Biochemist: The target is Gp40 from Enquatrovirus, or possibly one domain of it, and the binder is an antibody Fv.

Target sequence: MTKQIEEKKHHWLVAAQLTFVIPDNKDGQEGAVIVQNTMLLTEEKQVTFRDLGRAQSALFQNLNDRFGQVVDVRDIVFLNVSYLGHMSQPDFQQNLVTKDTAAKKAKLKAVE

Starting design: VH: EVQLVQSGAEVKKPGASVKVSCKASGYTFTSYYIHWVRQAPGQGLEWIGGISPKHDSAFYRRKFQGRVTMTADTSTSTVYMELSSLRSEDTAVYYCARNEIGVNSLEYWGQGTLVTVSS VL: DVQVTQSPSSLSASVGDRVTITCRSSESLFKNNIPGFLSWYLHKPGKAPQLLIYEIDTRASGVPDRFSGSGSGTDFTLTISSLQPEDFATYYCQQSSQRSSTFGQGTKVEIK

Predicted starting complex, target first:
């Protein structure tokens, strides 16, 4: 059986503060502030200007999804860009599955 | 393939309204914003606003606030732009275009709809 | 609103010439943490605009390599290394964010 190739990416946790207004039928809403995270994946162990622009877009999309509408972002401040490692997506997610957990899962399937 | 197909040319009198449609195909309709851009004769490109079909929520350039309404119909994969209280200055070719998420560029455009406002 | 200003308003050039068009934004791409990228479009009468360059320097699919973009801060450039007959058109830069977008006033390129 041919093994699928797992592509590794550099994983970065990007935290930012967003200042925004939720548009409504009366322009009287005060600005709001939120801190959000997003994951940024890069080909090299570096974060370029273009990478930060893509992180901004992801943060804006997450904010729109949170409020169920396109919100008016007035400001963004990057708080931190943290390197997590060079890994595949399955390896990045592996912290939810341990050897012990996998063995219990296999045992449970066999009883069913 | 991605396609944006607009409704046909319109001739309107001052004070009337016009509603232009933009039917999308070849991609997941709710995953991308649609923008509207116009060009009056002898003028440059002018951004009017955009819409998120996922949320059926629109954002308008201030100049057009109160005269423009954008809506989306997910059952037909179609966005609409309605411009009211038409004036001769609103004579233009109106384009819909899809926003490339993450880069905020307009890669795919409709063929354009000529709206003529004359008495 | 972030404004963009193109220079020149028009130019005349011969086939084979190197053509340079500039775009200046009123604010830096990251000034006040307002998100934005710069794109370049080609527009011919009777046709829809065509995306040439996005993210400052990335060619859109199918765009010939004679087109290139560059710039940083507030100053951006579209270069056509060897002008071809089909390049007679009006060129627009665009600065955009989630909440707004602006086009430059256009640069008309005429073949001598």
């Amino acid at each position: 059986m041919t093994k699928q190739i797992e592509e590794k990416k550099h994983h970065w946790l990007v935290a930012a503060q967003l200042t925004f207004v939720i548009p409504d039928n009366k322009d009287g809403q005060e600005g709001a502030v939120i801190v959000q995270n997003t994951m940024l994946l890069t080909e090299e162990k570096q974060v370029t200007f273009r990478d930060l622009g893509r992180a901004q877009s992801a943060l804006f999309q997450n904010l729109n999804d949170r409020f169920g509408q396109v919100v008016d972002v007035r400001d963004i401040v990057f708080l931190n860009v943290s390197y997590l490692g060079h890994m595949s997506q399955p390896d990045f997610q592996q912290n939810l599955v341990t050897k012990d957990t996998a063995a219990k899962k296999a045992k449970l399937k066999a009883v069913e | 393939e991605v396609q944006l197909v607009q409704s046909g040319a319109e001739v309107k009198k001052p004070g009337a309204s016009v509603k232009v449609s933009c039917k999308a195909s070849g991609y997941t309709f709710t995953s991308y914003y649609i923008h509207w851009v116009r060009q009056a004769p002898g003028q440059g490109l002018e951004w009017i606003g955009g819409i998120s079909p996922k949320h059926d929520s629109a954002f308008y350039r201030r100049k057009f606030q109160g005269r423009v309404t954008m809506t989306a119909d997910t059952s037909t994969s179609t966005v609409y732009m309605e411009l009211s209280s038409l004036r001769s200055e609103d004579t233009a070719v109106y384009y819909c275009a899809r926003n490339e998420i993450g880069v905020n560029s307009l890669e795919y455009w409709g063929q354009g709809t000529l709206v003529t406002v004359s008495s | 609103d972030v404004q963009v200003t193109q220079s020149p308003s028009s130019l005349s050039a011969s086939v084979g010439d190197r053509v340079t068009i500039t775009c200046r934004s009123s604010e830096s791409l990251f000034k006040n943490n307002i998100p934005g990228f710069l794109s370049w479009y080609l527009h011919k009468p009777g046709k829809a605009p065509q995306l040439l360059i996005y993210e400052i320097d990335t060619r859109a699919s199918g765009v010939p390599d004679r087109f290139s973009g560059s710039g940083s801060g507030t100053d951006f450039t579209l270069t056509i290394s060897s002008l071809q007959p089909e390049d007679f058109a009006t060129y627009y830069c665009q600065q955009s964010s989630q909440r707004s977008s602006t086009f430059g006033q256009g640069t008309k390129v005429e073949i001598k």

Where does the antibody sit?

Structural biologist: On a helical stretch of the target from Phe49 to Asp65, the loop that follows, and a strand from Asp72 to Val77. Numbering is sequential along each chain and follows no antibody scheme. All the structures and binding effects we discuss are computed predictions, not measurements.

Biochemist: Would light-chain Thr58Tyr bind the target any differently from the starting design?

Structural biologist: Yes, it is predicted to bind more strongly. The threonine, in CDR-L2, hydrogen-bonds to target Arg50, whereas the tyrosine rests against that arginine, and a broad ring may suit its long side chain. The pose also shifts: heavy-chain His55 meets target Asn64, and light-chain Arg99 contacts target Val70 and hydrogen-bonds to its backbone. This design becomes the current lead.

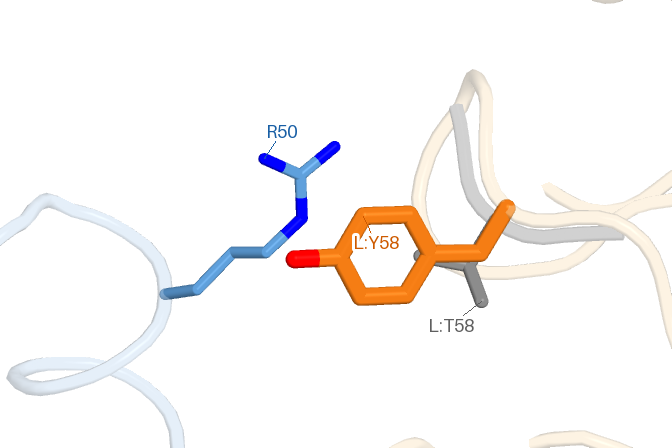
Light-chain Thr58Tyr beside target Arg50, with the old side chain gray, the new one orange and the target residue blue. Dashes in these pictures mark polar contacts in a single prediction; some don't hold up in repeat predictions, and the text doesn't count them.

Biochemist: Does binding survive light-chain Glu55Gln intact?

Structural biologist: No, predicted binding weakens. The glutamate, also in CDR-L2, lies against target Arg50, forming a salt bridge and a hydrogen bond from its own backbone. Glutamine only grazes target Gly53 in a shifted pose, and heavy-chain Tyr33 loses its hydrogen bond to target Gln61. Glutamate and glutamine are similar in size, so the missing charge is the likely cause.

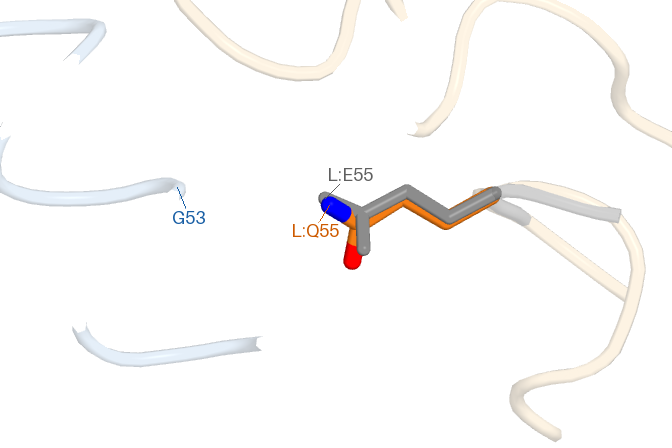
Light-chain Glu55Gln near target Gly53, with the old binder laid onto the new pose.

Biochemist: Would light-chain Tyr58Lys make the current lead a worse binder or a better one?

Structural biologist: Worse, by prediction. Lysine still contacts target Arg50, but replaces the ring with a positive charge beside another, which may be unfavorable. The pose moves too, and heavy-chain Tyr33 loses contact with target Gln61 and Val70, although light-chain Arg99 gains a salt bridge to target Asp72. The tyrosine stays.

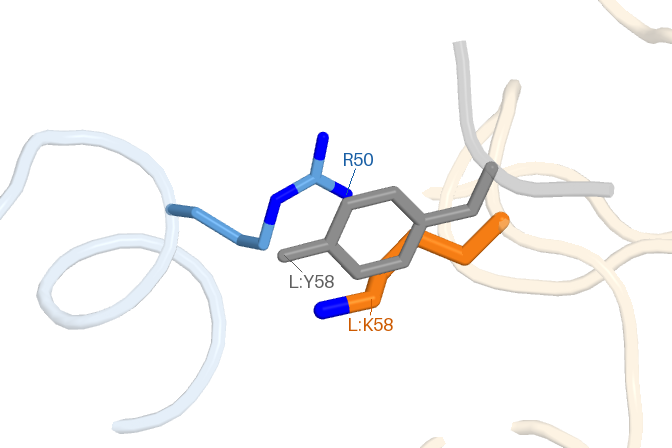
Light-chain Tyr58Lys beside target Arg50.

Biochemist: Is light-chain Glu55Tyr a gain, a loss or neutral for binding?

Structural biologist: A predicted loss. Tyrosine remains against target Arg50 and hydrogen-bonds to the backbone of target Phe49, but the salt bridge and backbone hydrogen bond to the arginine are gone. As with glutamine, a neutral side chain seems unable to replace the acid.

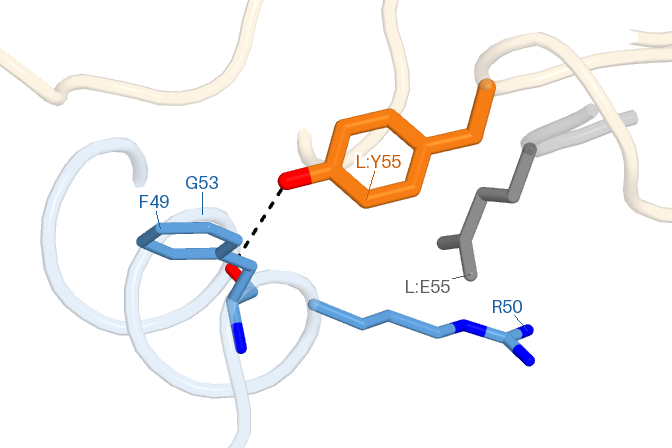
Light-chain Glu55Tyr with target Phe49, Arg50 and Gly53.

Biochemist: Would light-chain Pro35Ile change how the current lead binds?

Structural biologist: Yes, the model has it binding more strongly. In CDR-L1, the proline contacts only target Phe49. Isoleucine reaches target Leu52 and Gly53 as well, and its backbone hydrogen-bonds to target Gln56. It probably covers this nonpolar patch better, and unlike proline it has a backbone NH. Nearby, light-chain Phe30 gains contact with target Phe49 and light-chain Asn33 with target Asp75 and Ile76, while light-chain Ile34 leaves target Phe78. This is now the current lead.

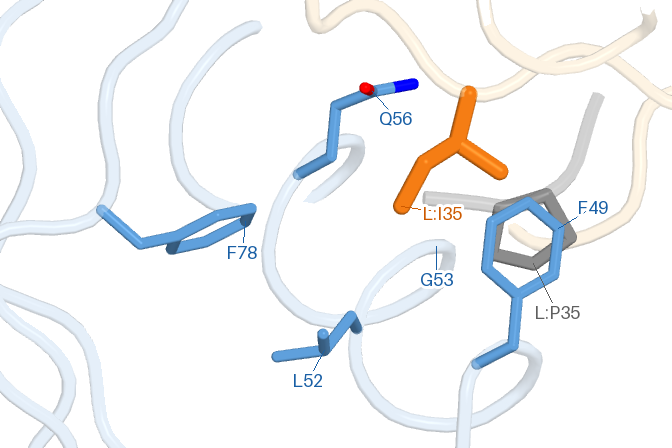
Light-chain Pro35Ile with target Phe49, Leu52, Gly53, Gln56 and Phe78, the old binder laid onto the new pose.

Biochemist: Does binding hold up with light-chain Tyr58Arg?

Structural biologist: Yes, it is computed to be about the same, so the current lead keeps tyrosine. By now that tyrosine both touches and hydrogen-bonds to target Arg50. Arginine keeps the packing, drops the bond and brings like charges together. Charge alone therefore cannot explain the lysine result. Perhaps a flat guanidinium group can stack much as a ring does, though the two substitutions are made in different leads.

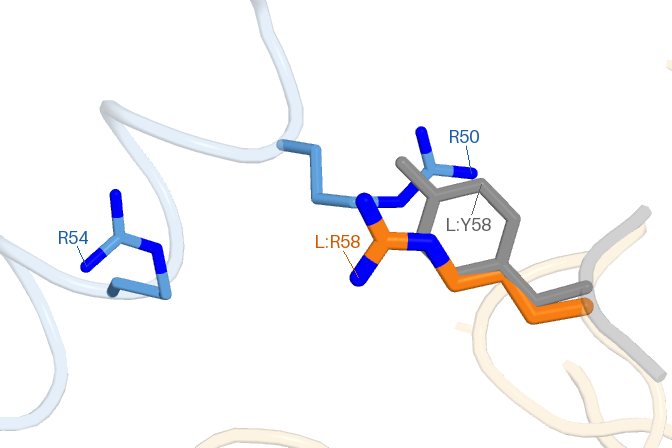
Light-chain Tyr58Arg with target Arg50 and Arg54.

Biochemist: Hypothetically, would light-chain Asn33Phe make binding worse or better?

Structural biologist: Worse, in the model. This CDR-L1 asparagine hydrogen-bonds to target Asp75 and sits against target Ile76. Phenylalanine cannot make that bond and only brushes target Gln56 and Ile76, so its bulk appears to offer little in exchange.

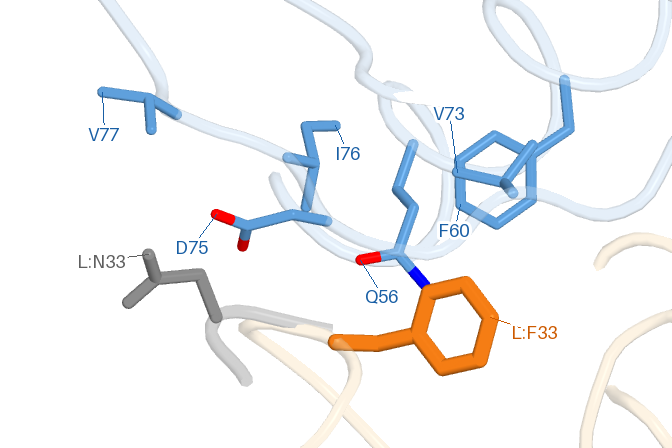
Light-chain Asn33Phe with target Gln56, Phe60, Val73, Asp75, Ile76 and Val77.

Biochemist: How would you label heavy-chain Ser57Gly: gain, loss or neutral?

Structural biologist: A loss in predicted binding. The serine, in CDR-H2, lies against target Gln69 and Val70 and hydrogen-bonds to the valine's backbone. Glycine hardly reaches that valine. Losing the hydroxyl is the probable cost, perhaps along with a more flexible loop, and a new hydrogen bond from the backbone of heavy-chain Gly102 to target Ser57 does not seem to compensate.

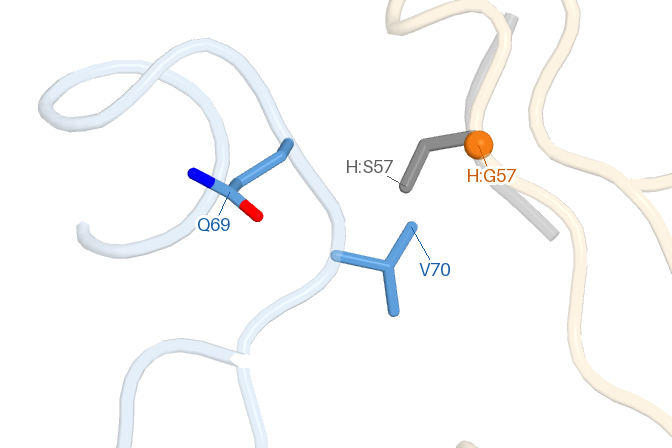
Heavy-chain Ser57Gly beside target Gln69 and Val70.

Biochemist: Would heavy-chain Tyr33Phe/Gly102Ser/Glu107Asp bind any differently from the current lead?

Structural biologist: Yes, it is expected to bind more strongly. At position 33 in CDR-H1, hydrogen bonds to target Gln61 and Asn64 give way to nonpolar contact with target Val70. In CDR-H3, the glycine only skims the helix, while the serine bonds through its backbone to target Ser57. Neither acid at heavy-chain position 107 makes a lasting contact.

Elsewhere, heavy-chain Val103 meets target Arg54, light-chain Gln98 engages target Val70 and the backbone of target Val71, and heavy-chain Ile101 leaves target Gln61. The overall fit may be closer, but no single substitution can take the credit. All three are carried forward in the current lead.

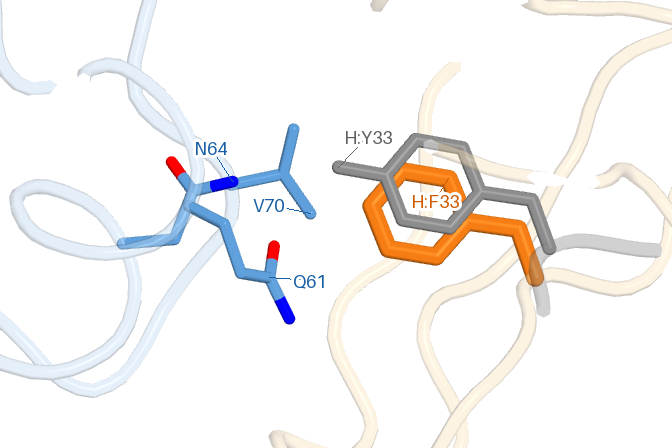
Heavy-chain Tyr33Phe with target Gln61, Asn64 and Val70.

Biochemist: Does binding come through light-chain Tyr54Glu intact?

Structural biologist: Yes, essentially intact in the prediction. This framework tyrosine only grazes target Arg54, and glutamate finds no stable partner, so no salt bridge results. Light-chain Tyr58 loses its packing against target Arg50 without evident cost, which the contacts leave unexplained. The current lead is unchanged.

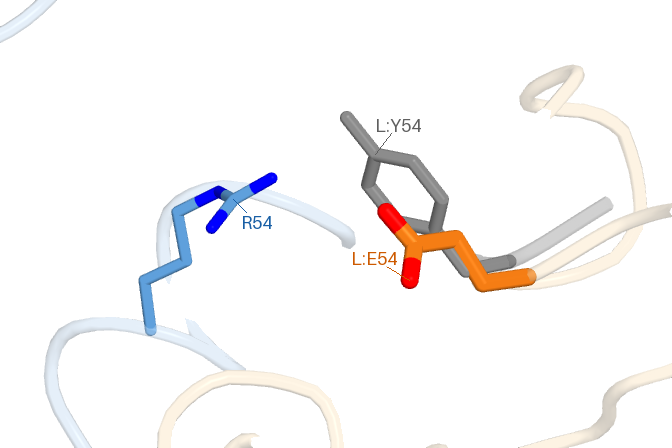
Light-chain Tyr54Glu near target Arg54.

Biochemist: Would the antibody bind worse or better with light-chain Asn33Ile?

Structural biologist: Worse, as computed. Isoleucine contacts target Ile76 and Val77 but gives up the asparagine's hydrogen bond to target Asp75. Heavy-chain Ile101 also loses its bond to target Ser57, and heavy-chain Val103 its contact with target Arg54. Together with phenylalanine, this suggests that the polar bond matters more here than added nonpolar surface.

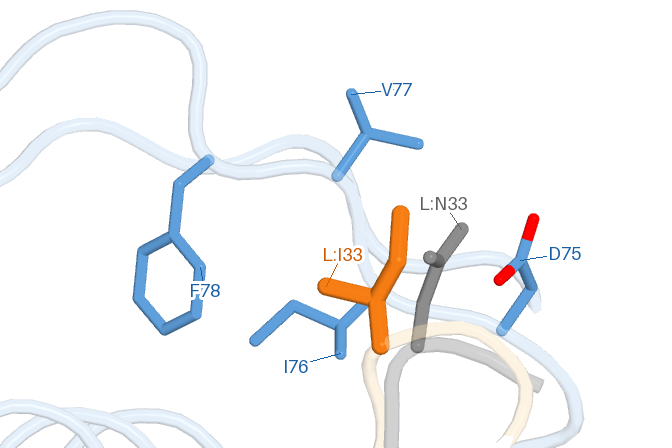
Light-chain Asn33Ile with target Asp75, Ile76, Val77 and Phe78.

Biochemist: Gain, loss or neutral for light-chain Leu29Thr?

Structural biologist: Neutral, by prediction. The leucine, in CDR-L1, makes only glancing contact with target Phe49, and threonine makes none that persists. There is probably little to lose at this edge, and the current lead stands.

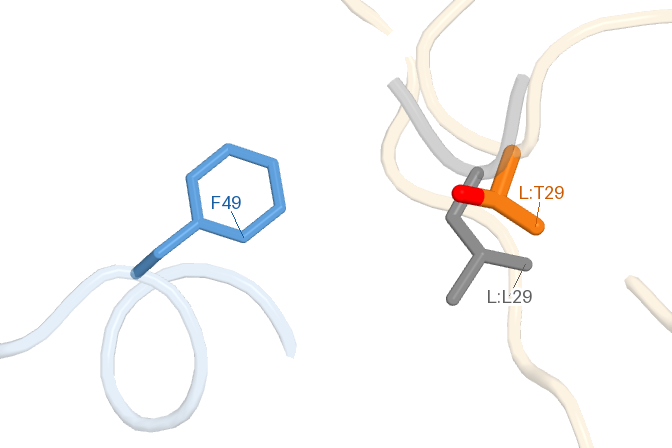
Light-chain Leu29Thr near target Phe49.

Biochemist: Would heavy-chain Ile101Val make any difference to binding?

Structural biologist: No, essentially none is predicted. Both residues hydrogen-bond to target Ser57 through the CDR-H3 backbone, which may be why a slightly shorter side chain is tolerated. The valine and heavy-chain Phe33 both pick up contact with target Gln61, with no clear benefit, so isoleucine stays.

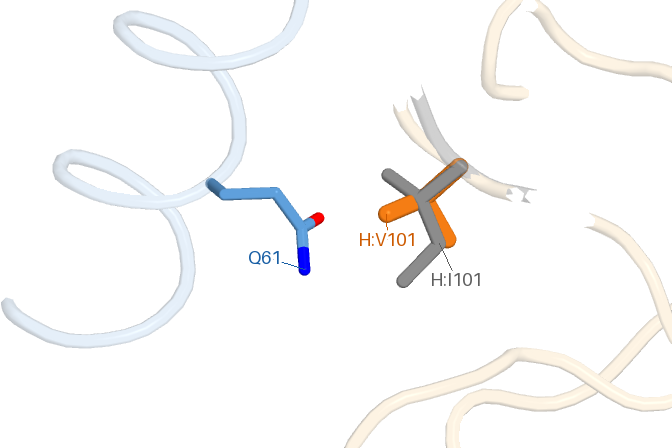
Heavy-chain Ile101Val beside target Gln61.

Biochemist: Does binding survive heavy-chain Ser52Ile/Ser57Ala together with light-chain Tyr54Asn intact?

Structural biologist: No, it weakens in the model. In CDR-H2, heavy-chain Ser52 scarcely reaches target Val70, whereas isoleucine settles against target Gln69 and Val70. Alanine at heavy-chain position 57 keeps contact with target Gln69 but loses the bond to the valine's backbone, and the light-chain asparagine loses the tyrosine's faint contact with target Arg54. Heavy-chain His55 also comes away from target Asn64 and Gln69, despite some new packing elsewhere. The missing hydroxyl would fit the heavy-chain Ser57Gly result, but the three effects cannot be separated.

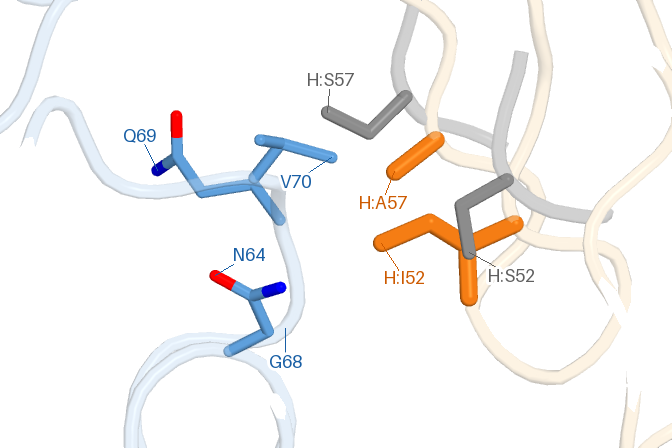
Heavy-chain Ser52Ile/Ser57Ala with target Asn64, Gly68, Gln69 and Val70.

Biochemist: Which design comes out best overall?

Structural biologist: The one carrying light-chain Pro35Ile/Thr58Tyr and heavy-chain Tyr33Phe/Gly102Ser/Glu107Asp. It is predicted to bind far better than the start, and its interface is modelled with confidence.

Final design: VH: EVQLVQSGAEVKKPGASVKVSCKASGYTFTSYFIHWVRQAPGQGLEWIGGISPKHDSAFYRRKFQGRVTMTADTSTSTVYMELSSLRSEDTAVYYCARNEISVNSLDYWGQGTLVTVSS VL: DVQVTQSPSSLSASVGDRVTITCRSSESLFKNNIIGFLSWYLHKPGKAPQLLIYEIDYRASGVPDRFSGSGSGTDFTLTISSLQPEDFATYYCQQSSQRSSTFGQGTKVEIK

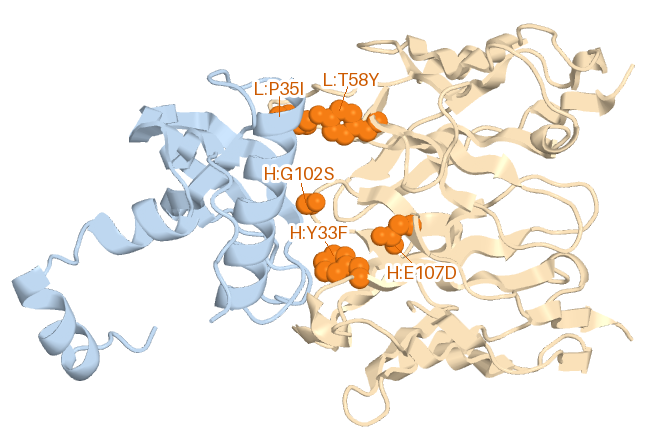
The whole final complex, with the target pale blue, the binder pale orange and the side chains that differ from the start as orange spheres.

Biochemist: So what does this target want from a binder?

Structural biologist: Around target Arg50 and Arg54, the predictions favor well-placed acids and a flat side chain. Light-chain Glu55 and Asp57 supply the salt bridges, though only the glutamate is probed by substitution. Light-chain position 58 prefers tyrosine to threonine or lysine, with arginine tolerated. The patch at target Phe49, Leu52 and Gly53 suits a nonpolar branch such as light-chain Ile35.

Along the loop and strand, they favor small hydrogen-bonding side chains: heavy-chain Ser57 for the backbone of target Val70, and light-chain Asn33 for target Asp75. Heavy-chain Phe33 and Phe59 and light-chain Gln98 and Arg99 surround that valine, while the CDR-H3 backbone bonds to target Ser57. The three retained heavy-chain substitutions are supported only as a set.

Light-chain positions 29 and 54 and heavy-chain position 101 each tolerate a change without predicted gain. What the predictions advise against is neutralizing light-chain Glu55, removing the hydroxyl of heavy-chain Ser57, or trading the amide of light-chain Asn33 for hydrophobic bulk.